A minibinder against a putative cysteine synthase from Sinorhizobium fredii

The target, a putative cysteine synthase, had this sequence: MLHTTVTQLIGQTPVMSIDVPGRNATLVLKIEKNNPGGSMKDRMARSMVIAALQDGRLPPGGTIVESSSGNTGTGLALAALEFGLRFIAVVDHHAAPDKIRMMRALGAEIRYVEGDFREDEVAVVERQRLAAQLGAQLPGALFMNQSDNPANPEGYTGLVDELVAQLPDGIDAFVGCVGTGGSMTGISQRLKRNNPAVRTIAVEPAGSIVFGKPGHPYYQSGTGTPAGDEVGKVLDYGCIDEGVQVTDTQAFETARYIARRKGLLVGGSTGGAIYKALEFIGAGKLTGTVVTTVADGGEKYLGTIFDEEWMAKRRLLDPAIAAQLDGWLFGKARAA

The starting design, a helical minibinder of 116 residues, had this sequence: SPEELFRQAYKYLLMGRFEEALKRLEEVVKENPDHPYALYNIALVHFWQGNTEKSIETFERAIEVDPSNVLYWAWLAFLLYRTGRPEEARKVLEEGLQRFPESERLKELLERLKKE

The predicted pose of the binder on its target:
């Protein structure tokens, strides 16, 4: 298909399989890092902007506002550029400079919250407050509010339609990361509508509070709900069969393993999802076609996950993880 | 029903499947060629597909059918300006402001045109 706009390049992403024949399973990776903004968030960003333009909440030439210095911010910046809107990204002093530079390169206006903040609690509240204030006070502005915006999960229904077309023999399980809950909800609801028997497993960082565990700091970005924040209202727990935690070490060592063994640079949350998918396959809890997403690329993490000194300084290296992954991928299931 | 067609079109829009959305909206217009809400959505789909001239033409028709919706005037002026037709955009905004003298949106767009 010859497309004429960058937002038309969102979606239609390839799939890649990793066979696990000793376990009667195939792990399928939906390559969402291939979206033009570099992540699956491009889908939800386009969806939220289209919904707001279509129903008149956002006027032509208006301003969108969001609290994000990550993949959502990049996706919104891209959508705003293509649809002739201004975008104000509300960030704090912990925002990674390269993520800020990317949003600026796409025309975003950056607004920093003021004040002396603890890293994870007060700044999140103040970012969201400022974003809501700007959306309410600036003429023609709208706070996208991804955590409570039904167009967020709706933006992922096309991902499932692509998977169904790409995998005509069916999908037995989906293992996905949960942040706001948008992708987990949108994908899981649509998959279960197509096949109620599909098993859906939500993966959060250890220290995330989505499934009621005690909160503590974690290094995985773009996933989970940290202590002091609220679980996204878009999350539908009813479409999730199981919620599980993955440590930073497990997630990051898996991302490094996949890069070395498959030549695919994946982000940290993808490493976490792959680790849990393979753990469930290795334990015999999942068989058949098991899908996960490569939500973003490892290229964004070259100075962290893929930097040996960064990992060592934080005591995140564990060579036993590679041995576990070898055992799950190349080991044989016990005879029935 | 037209309501079901609009609901289907909306779902396709959120997926970015603009051709499927357009097909449903065109079925509404086939039964009622002067349906202003269907024309509005068709014009938006043309804009999102990069078919800006068709979008302009469709907003012009939407205004003919229902001149009482300020958003149609705002969209038409915006699209005319984006395509290098600033004098036509100004005329649309001035005509719109005669009908809607208190419209902050039209006033804001006119101010932006004066700055450029």
């Amino acid at each position: 298909m010859l497309h004429t706009t960058v937002t038309q390049l969102i979606g239609q992403t390839p799939v890649m399989s990793i066979d696990v024949p000793g376990r009667n399973a195939t792990l399928v990776l939906k390559i969402e890092k291939n979206n033009p903004g570099g992540s699956m968030k491009d889908r939800m960003a386009r969806s939220m902007v289209i919904a707001a333009l279509q129903d008149g909440r956002l006027p032509p030439g208006g301003t969108i506002v969001e609290s994000s210095s990550g993949n959502t911010g990049t996706g919104l910046a891209l959508a705003a550029l293509e649809f002739g809107l201004r975008f104000i990204a509300v960030v704090d002093h912990h925002a990674a400079p390269d993520k800020i530079r990317m949003m600026r390169a796409l025309g975003a206006e950056i607004r920093y919250v003021e004040g002396d903040f603890r890293e994870d609690e007060v700044a999140v509240v103040e970012r969201q407050r400022l974003a809501a204030q700007l959306g309410a006070q600036l003429p023609g502005a709208l706070f996208m509010n991804q955590s409570d915006n039904p167009a967020n999960p709706e933006g992922y229904t096309g991902l499932v339609d692509e998977l169904v077309a790409q995998l005509p023999d069916g999908i037995d399980a989906f293992v996905g990361c949960v942040g706001t809950g948008g992708s987990m909800t949108g994908i899981s609801q649509r998959l279960k509508r197509n096949n109620p028997a599909v098993r859906t497993i939500a993966v959060e960082p250890a220290g995330s509070i989505v499934f009621g565990k005690p909160g503590h700091p974690y290094y995985q970005s773009g996933t989970g709900t940290p202590a002091g924040d609220e679980v996204g209202k878009v999350l539908d727990y009813g479409c999730i069969d199981e919620g599980v935690q993955v440590t930073d070490t497990q997630a990051f060592e898996t991302a490094r393993y996949i890069a070395r063994r498959k030549g695919l640079l994946v982000g940290g949350s993808t490493g976490g999802a792959i680790y849990k998918a393979l753990e469930f396959i290795g334990a015999g809890k999942l068989t058949g076609t098991v899908v996960t997403t490569v939500a973003d690329g490892g290229e964004k993490y070259l100075g962290t996950i893929f930097d040996e000194e960064w990992m060592a300084k934080r005591r995140l290296l564990d060579p036993a993880i590679a041995a576990q992954l070898d055992g799950w991928l190349f080991g044989k299931a016990r005879a029935a | 029903s037209p309501e079901e067609l609009f609901r289907q079109a909306y779902k396709y829009l959120l997926m970015g499947r603009f051709e499927e959305a357009l097909k449903r909206l065109e079925e509404v217009v086939k039964e009622n060629p002067d349906h202003p809400y269907a024309l509005y959505n068709i014009a938006l789909v043309h804009f999102w597909q990069g078919n800006t001239e068709k979008s302009i033409e469709t907003f012009e028709r939407a205004i003919e059918v229902d001149p009482s919706n300020v958003l149609y005037w705002a969209w038409l002026a915006f699209l005319l300006y984006r395509t290098g037709r600033p004098e036509e955009a100004r005329k649309v905004l001035e005509e719109g402001l005669q009908r809607f003298p208190e419209s902050e949106r039209l006033k804001e767009l006119l101010e932006r045109l004066k700055k450029e």

The site centred on a target helix bearing I50, A51, L53 and Q54, which the binder met with Y10, L14, F18 and its third helix. On one side, binder K11, M15 and R17 faced an acidic stretch that included target E154 and D161. On the other, the binder's fifth helix covered the target loops around P60 and G84. All structures and effects described here came from computational prediction, and real binding may differ.

The first candidate changed Y to R at position 37 and R to L at position 82, and it slightly underperformed the starting design in silico. Binder position 37 lost a hydrogen bond to target Q54, and position 82 lost its faint contact with target E82 and G84. Removing a positive charge near a glutamate may have been unfavorable. Neither mutation was kept.

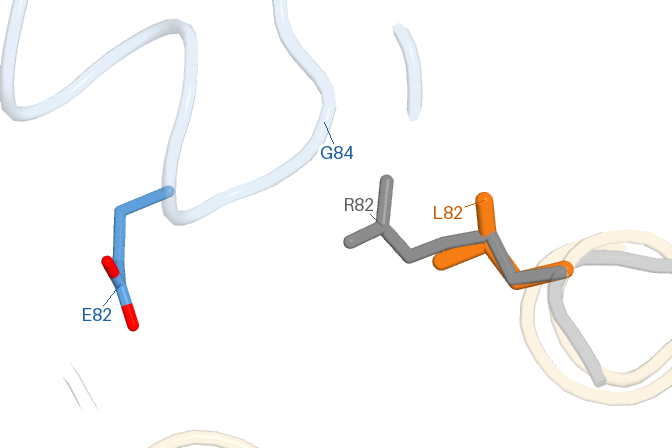
R to L at position 82 beside target E82 and G84, with the old side chain in gray, the new in orange and target residues in blue. Dashes in these pictures mark polar contacts in a single prediction; the discussion ignores those that don't recur across predictions.

Changing Y to K at position 37 alone made predicted binding slightly stronger. This third-helix position again gave up its hydrogen bond to target Q54, and the lysine found no lasting partner. The bond thus appeared dispensable, although the contacts did not explain the gain. This candidate became the parent sequence, the basis for further mutations.

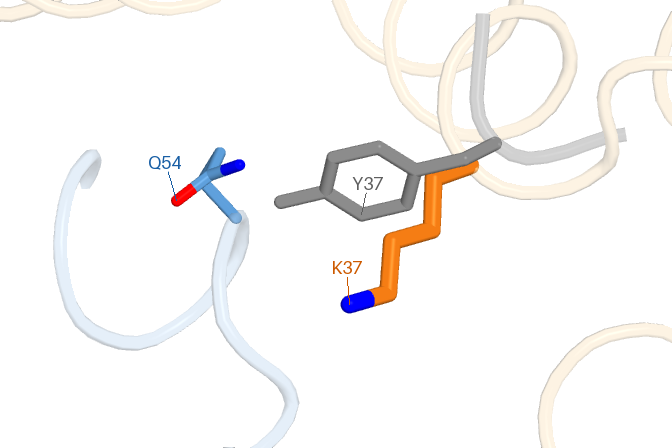
Y to K at position 37, shown with target Q54.

The next candidate combined K to R at position 37 with R to E at positions 61 and 90, and it performed on a par with the parent sequence in silico. Both charge reversals lay outside the interface, which probably explained their tolerance. Binder R37 only grazed target Q54, while binder N41 lost its hydrogen bond to that residue. The parent sequence was retained.

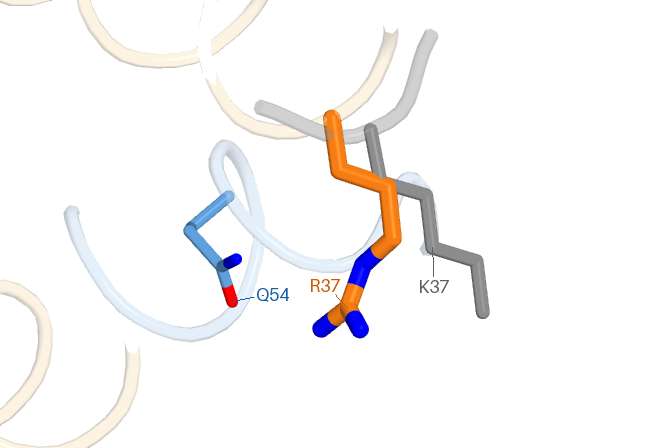
K to R at position 37, shown with target Q54.

With L to Y at position 14 and K to R at position 37, predicted binding was essentially unchanged. In the binder's first helix, leucine had rested against target A51 and E154, whereas tyrosine lay against target I50 and A51 and hydrogen-bonded to Q54. Binder K11, however, came near the like charge of target R190, possibly offsetting any benefit. The pair was not adopted.

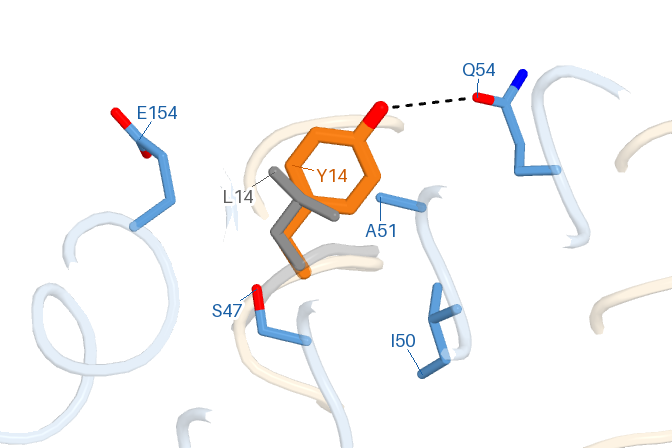
L to Y at position 14, among target S47, I50, A51, Q54 and E154.

A candidate with L to F at position 13 and K to R at position 37 underperformed by a wide margin in silico and was discarded. Binder L13 had only brushed target I50 and Q54, while phenylalanine pressed against Q54. A hydrogen bond from binder R105 to the backbone of target P60 disappeared, but it had also done so in both neutral candidates. Crowding by the larger ring was a more plausible cause.

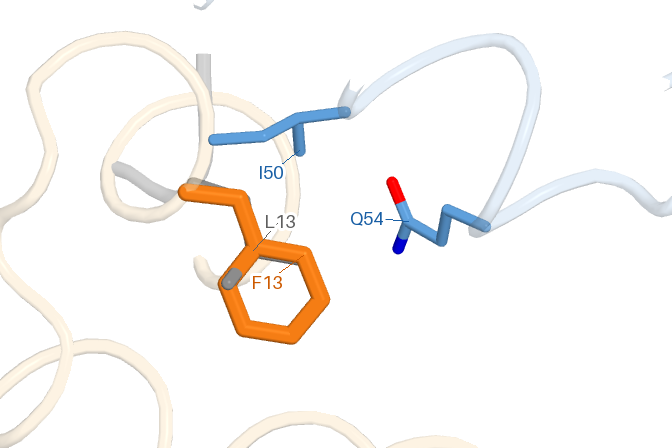
L to F at position 13, beside target I50 and Q54.

Pairing K to R at position 37 with R to Y at position 112 gave weaker predicted binding. In the binder's seventh helix, R112 had lightly touched target G61, and tyrosine made no persistent contact. The bond from binder R105 to target P60 was again missing. Arginine may have suited the exposed backbone of this loop better, though the contact evidence was thin. The parent sequence stood.

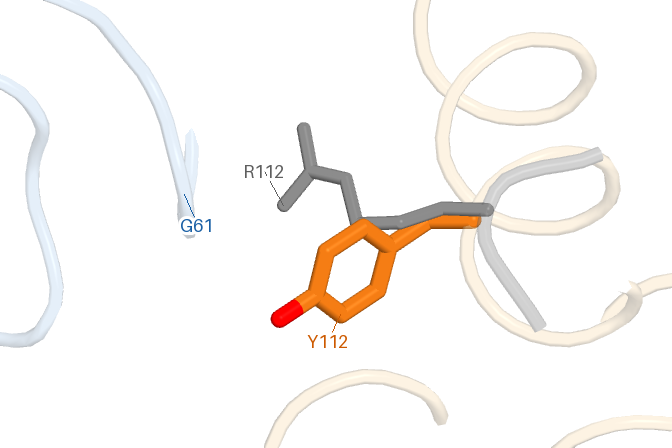
R to Y at position 112, shown with target G61.

When K to R at position 37 was combined with L to R at position 71, the candidate slightly outperformed the parent sequence in silico. In the binder's fifth helix, L71 had skimmed target G56, P59 and P60. Arginine lay against target G56 and donated a hydrogen bond to the backbone of target D55, which a leucine side chain cannot do. This may have supplied the gain, since binder R37 had no stable partner. Both mutations entered the parent sequence.

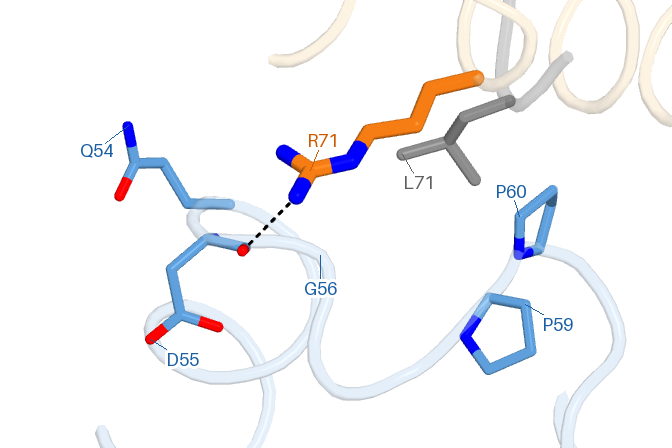
L to R at position 71, near target Q54, D55, G56, P59 and P60.

Predicted binding was weaker after R to L at position 71 together with R to Q at position 82, and neither was kept. The arginines had hydrogen-bonded to the backbones of target D55 and E82, respectively. Both bonds vanished, as did the contact of binder F47 with target F83. The two effects could not be separated, but replacing binder R82 had now twice accompanied a decline.

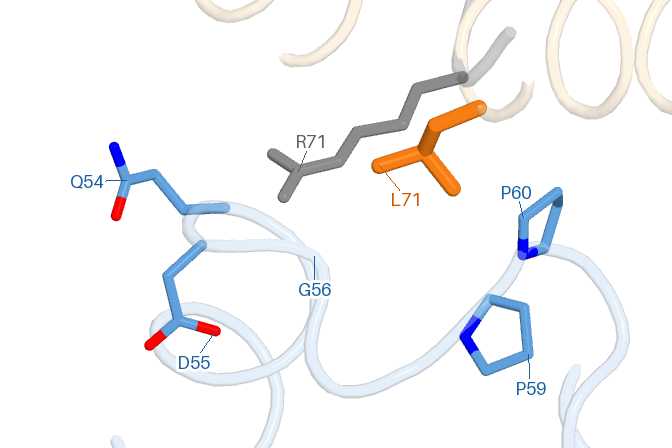
R to L at position 71, near target Q54, D55, G56, P59 and P60.

Another candidate carried M to R at position 15, W to F at position 48 and R to L at position 71, and it outperformed the parent sequence in silico. Binder M15, in the first helix, had lain against target T157 and G158. Arginine preserved a backbone hydrogen bond to target R46 and added salt bridges to target E154 and D161 and a hydrogen bond to T157, although it approached the positive target R190. In the third helix, binder F48 touched target L53 as well as I50 and F83, the tryptophan's partners. Charge pairing and a better-fitting ring could each have outweighed the bond lost at position 71. All three mutations were carried forward.

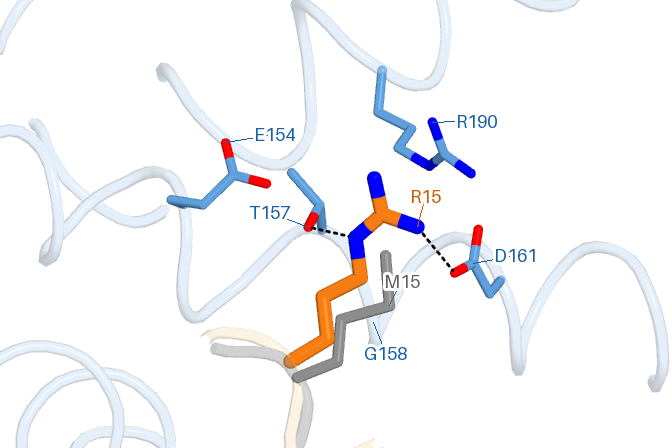
M to R at position 15, among target E154, T157, G158, D161 and R190.

Mutating Y to N at position 10 and G to Y at position 50 weakened predicted binding. Binder position 10 traded aromatic packing against target A51 and Q54 for a hydrogen bond to Q54. In a binder loop where glycine had made little contact, Y50 reached target T5 and hydrogen-bonded to target E82, while binder R15 lost its salt bridge to target E154. The new bonds apparently did not repay the losses, and the candidate was set aside.

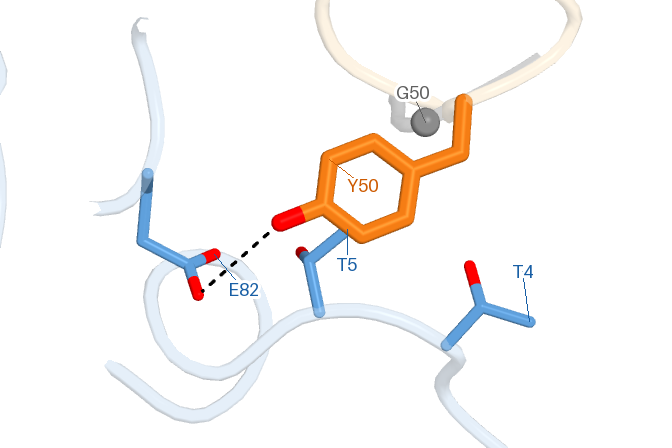
G to Y at position 50, beside target T4, T5 and E82.

The combination of R to M at position 15, L to F at position 44 and F to W at position 48 greatly underperformed in silico and was dropped. Methionine gave up the salt bridges to target E154 and D161, while tryptophan kept the same partners as phenylalanine. Binder position 44 added target L53 to its contact with Q54, but binder Y40 lost its hydrogen bond to the backbone of target Q54. Lost charge pairing and added bulk were both possible causes.

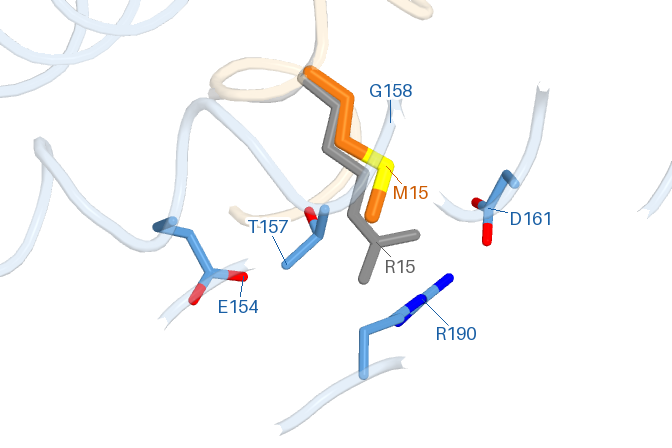
R to M at position 15, among target E154, T157, G158, D161 and R190.

With R to M at position 15, F to W at position 48 and R to Q at position 112, predicted binding was far weaker. The salt bridges from position 15 were again absent, binder Y40 and L44 lost contacts with target Q54, and position 112 no longer brushed target G61. The two recurring reversions seemed likelier culprits than that marginal contact. The parent sequence remained in place.

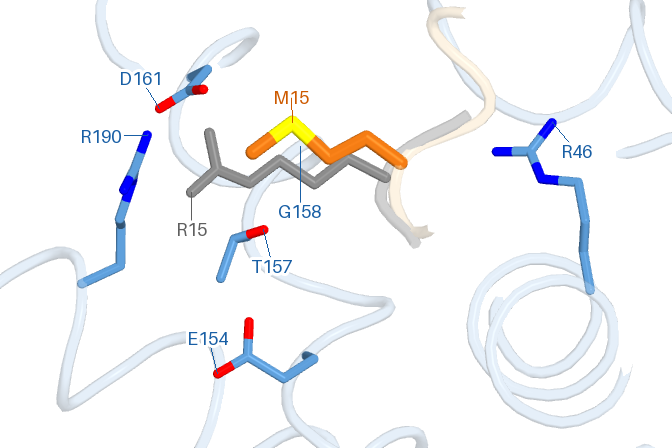
R to M at position 15, shown with target R46, E154, T157, G158, D161 and R190.

A candidate joining R to M at position 15 and F to W at position 48 with L to I at position 71 also underperformed heavily in silico and was not kept. Isoleucine gained contact with target P59, but the same salt bridges and contacts with target Q54 were lost. The repeated pattern suggested that binder R15, F48 or both mattered greatly, without distinguishing between them.

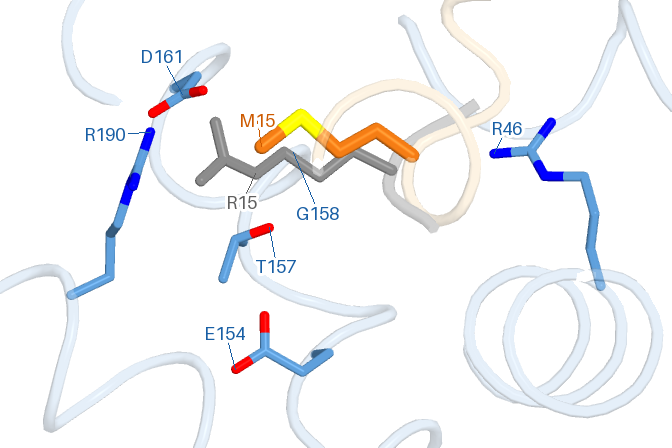
R to M at position 15, near target R46, E154, T157, G158, D161 and R190.

Changing Q to E at position 49 and A to L at position 74 left predicted binding about the same. Binder position 49, previously in loose contact with target T4, T5 and Q8, formed a backbone hydrogen bond to T4. Leucine sat against target P60 as alanine had, and binder F78 lost contact with target G84. These small shifts may have cancelled, and the mutations were not adopted.

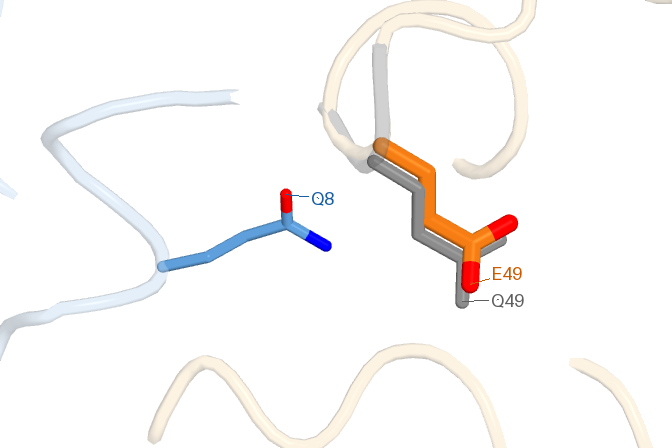
Q to E at position 49, shown with target Q8.

The best design overall carried M to R at position 15, Y to R at position 37 and W to F at position 48. It far outperformed the starting design in silico, and its interface was predicted with confidence. Its sequence was: SPEELFRQAYKYLLRGRFEEALKRLEEVVKENPDHPRALYNIALVHFFQGNTEKSIETFERAIEVDPSNVLYWAWLAFLLYRTGRPEEARKVLEEGLQRFPESERLKELLERLKKE

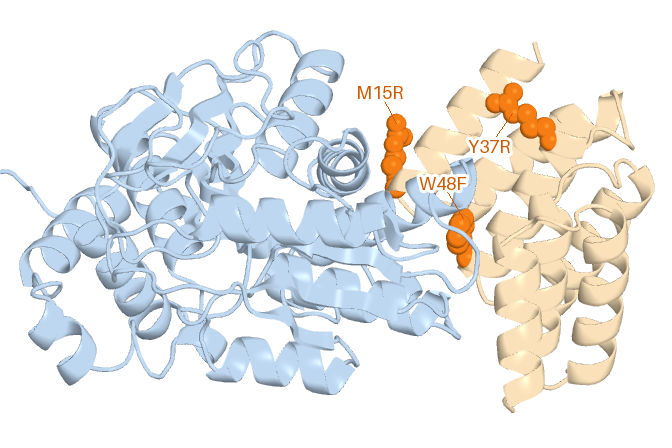
The whole final complex, with the target in pale blue, the binder in pale orange and side chains that differ from the start as orange spheres.

For this target, the predictions favored a hydrophobic centre with polar edges. Binder Y10, L14, F18, F47 and F48 covered target I50, A51, L53 and F83, with hydrogen bonds from binder Y40 and N41 alongside, while binder A74, W75 and F78 enclosed target P60. Many of these positions were never varied, so their roles rested on modelled contacts alone. The clearest preference was for arginine at position 15, facing target E154 and D161, together with phenylalanine at position 48. The predictions also leaned toward arginine at positions 82 and 112, near target backbone, and slightly toward lysine over tyrosine at position 37, where arginine was tolerated. On the evidence of combined mutations, they favored avoiding phenylalanine at position 13, the pairing of asparagine at 10 with tyrosine at 50, and a return to methionine at 15 with tryptophan at 48.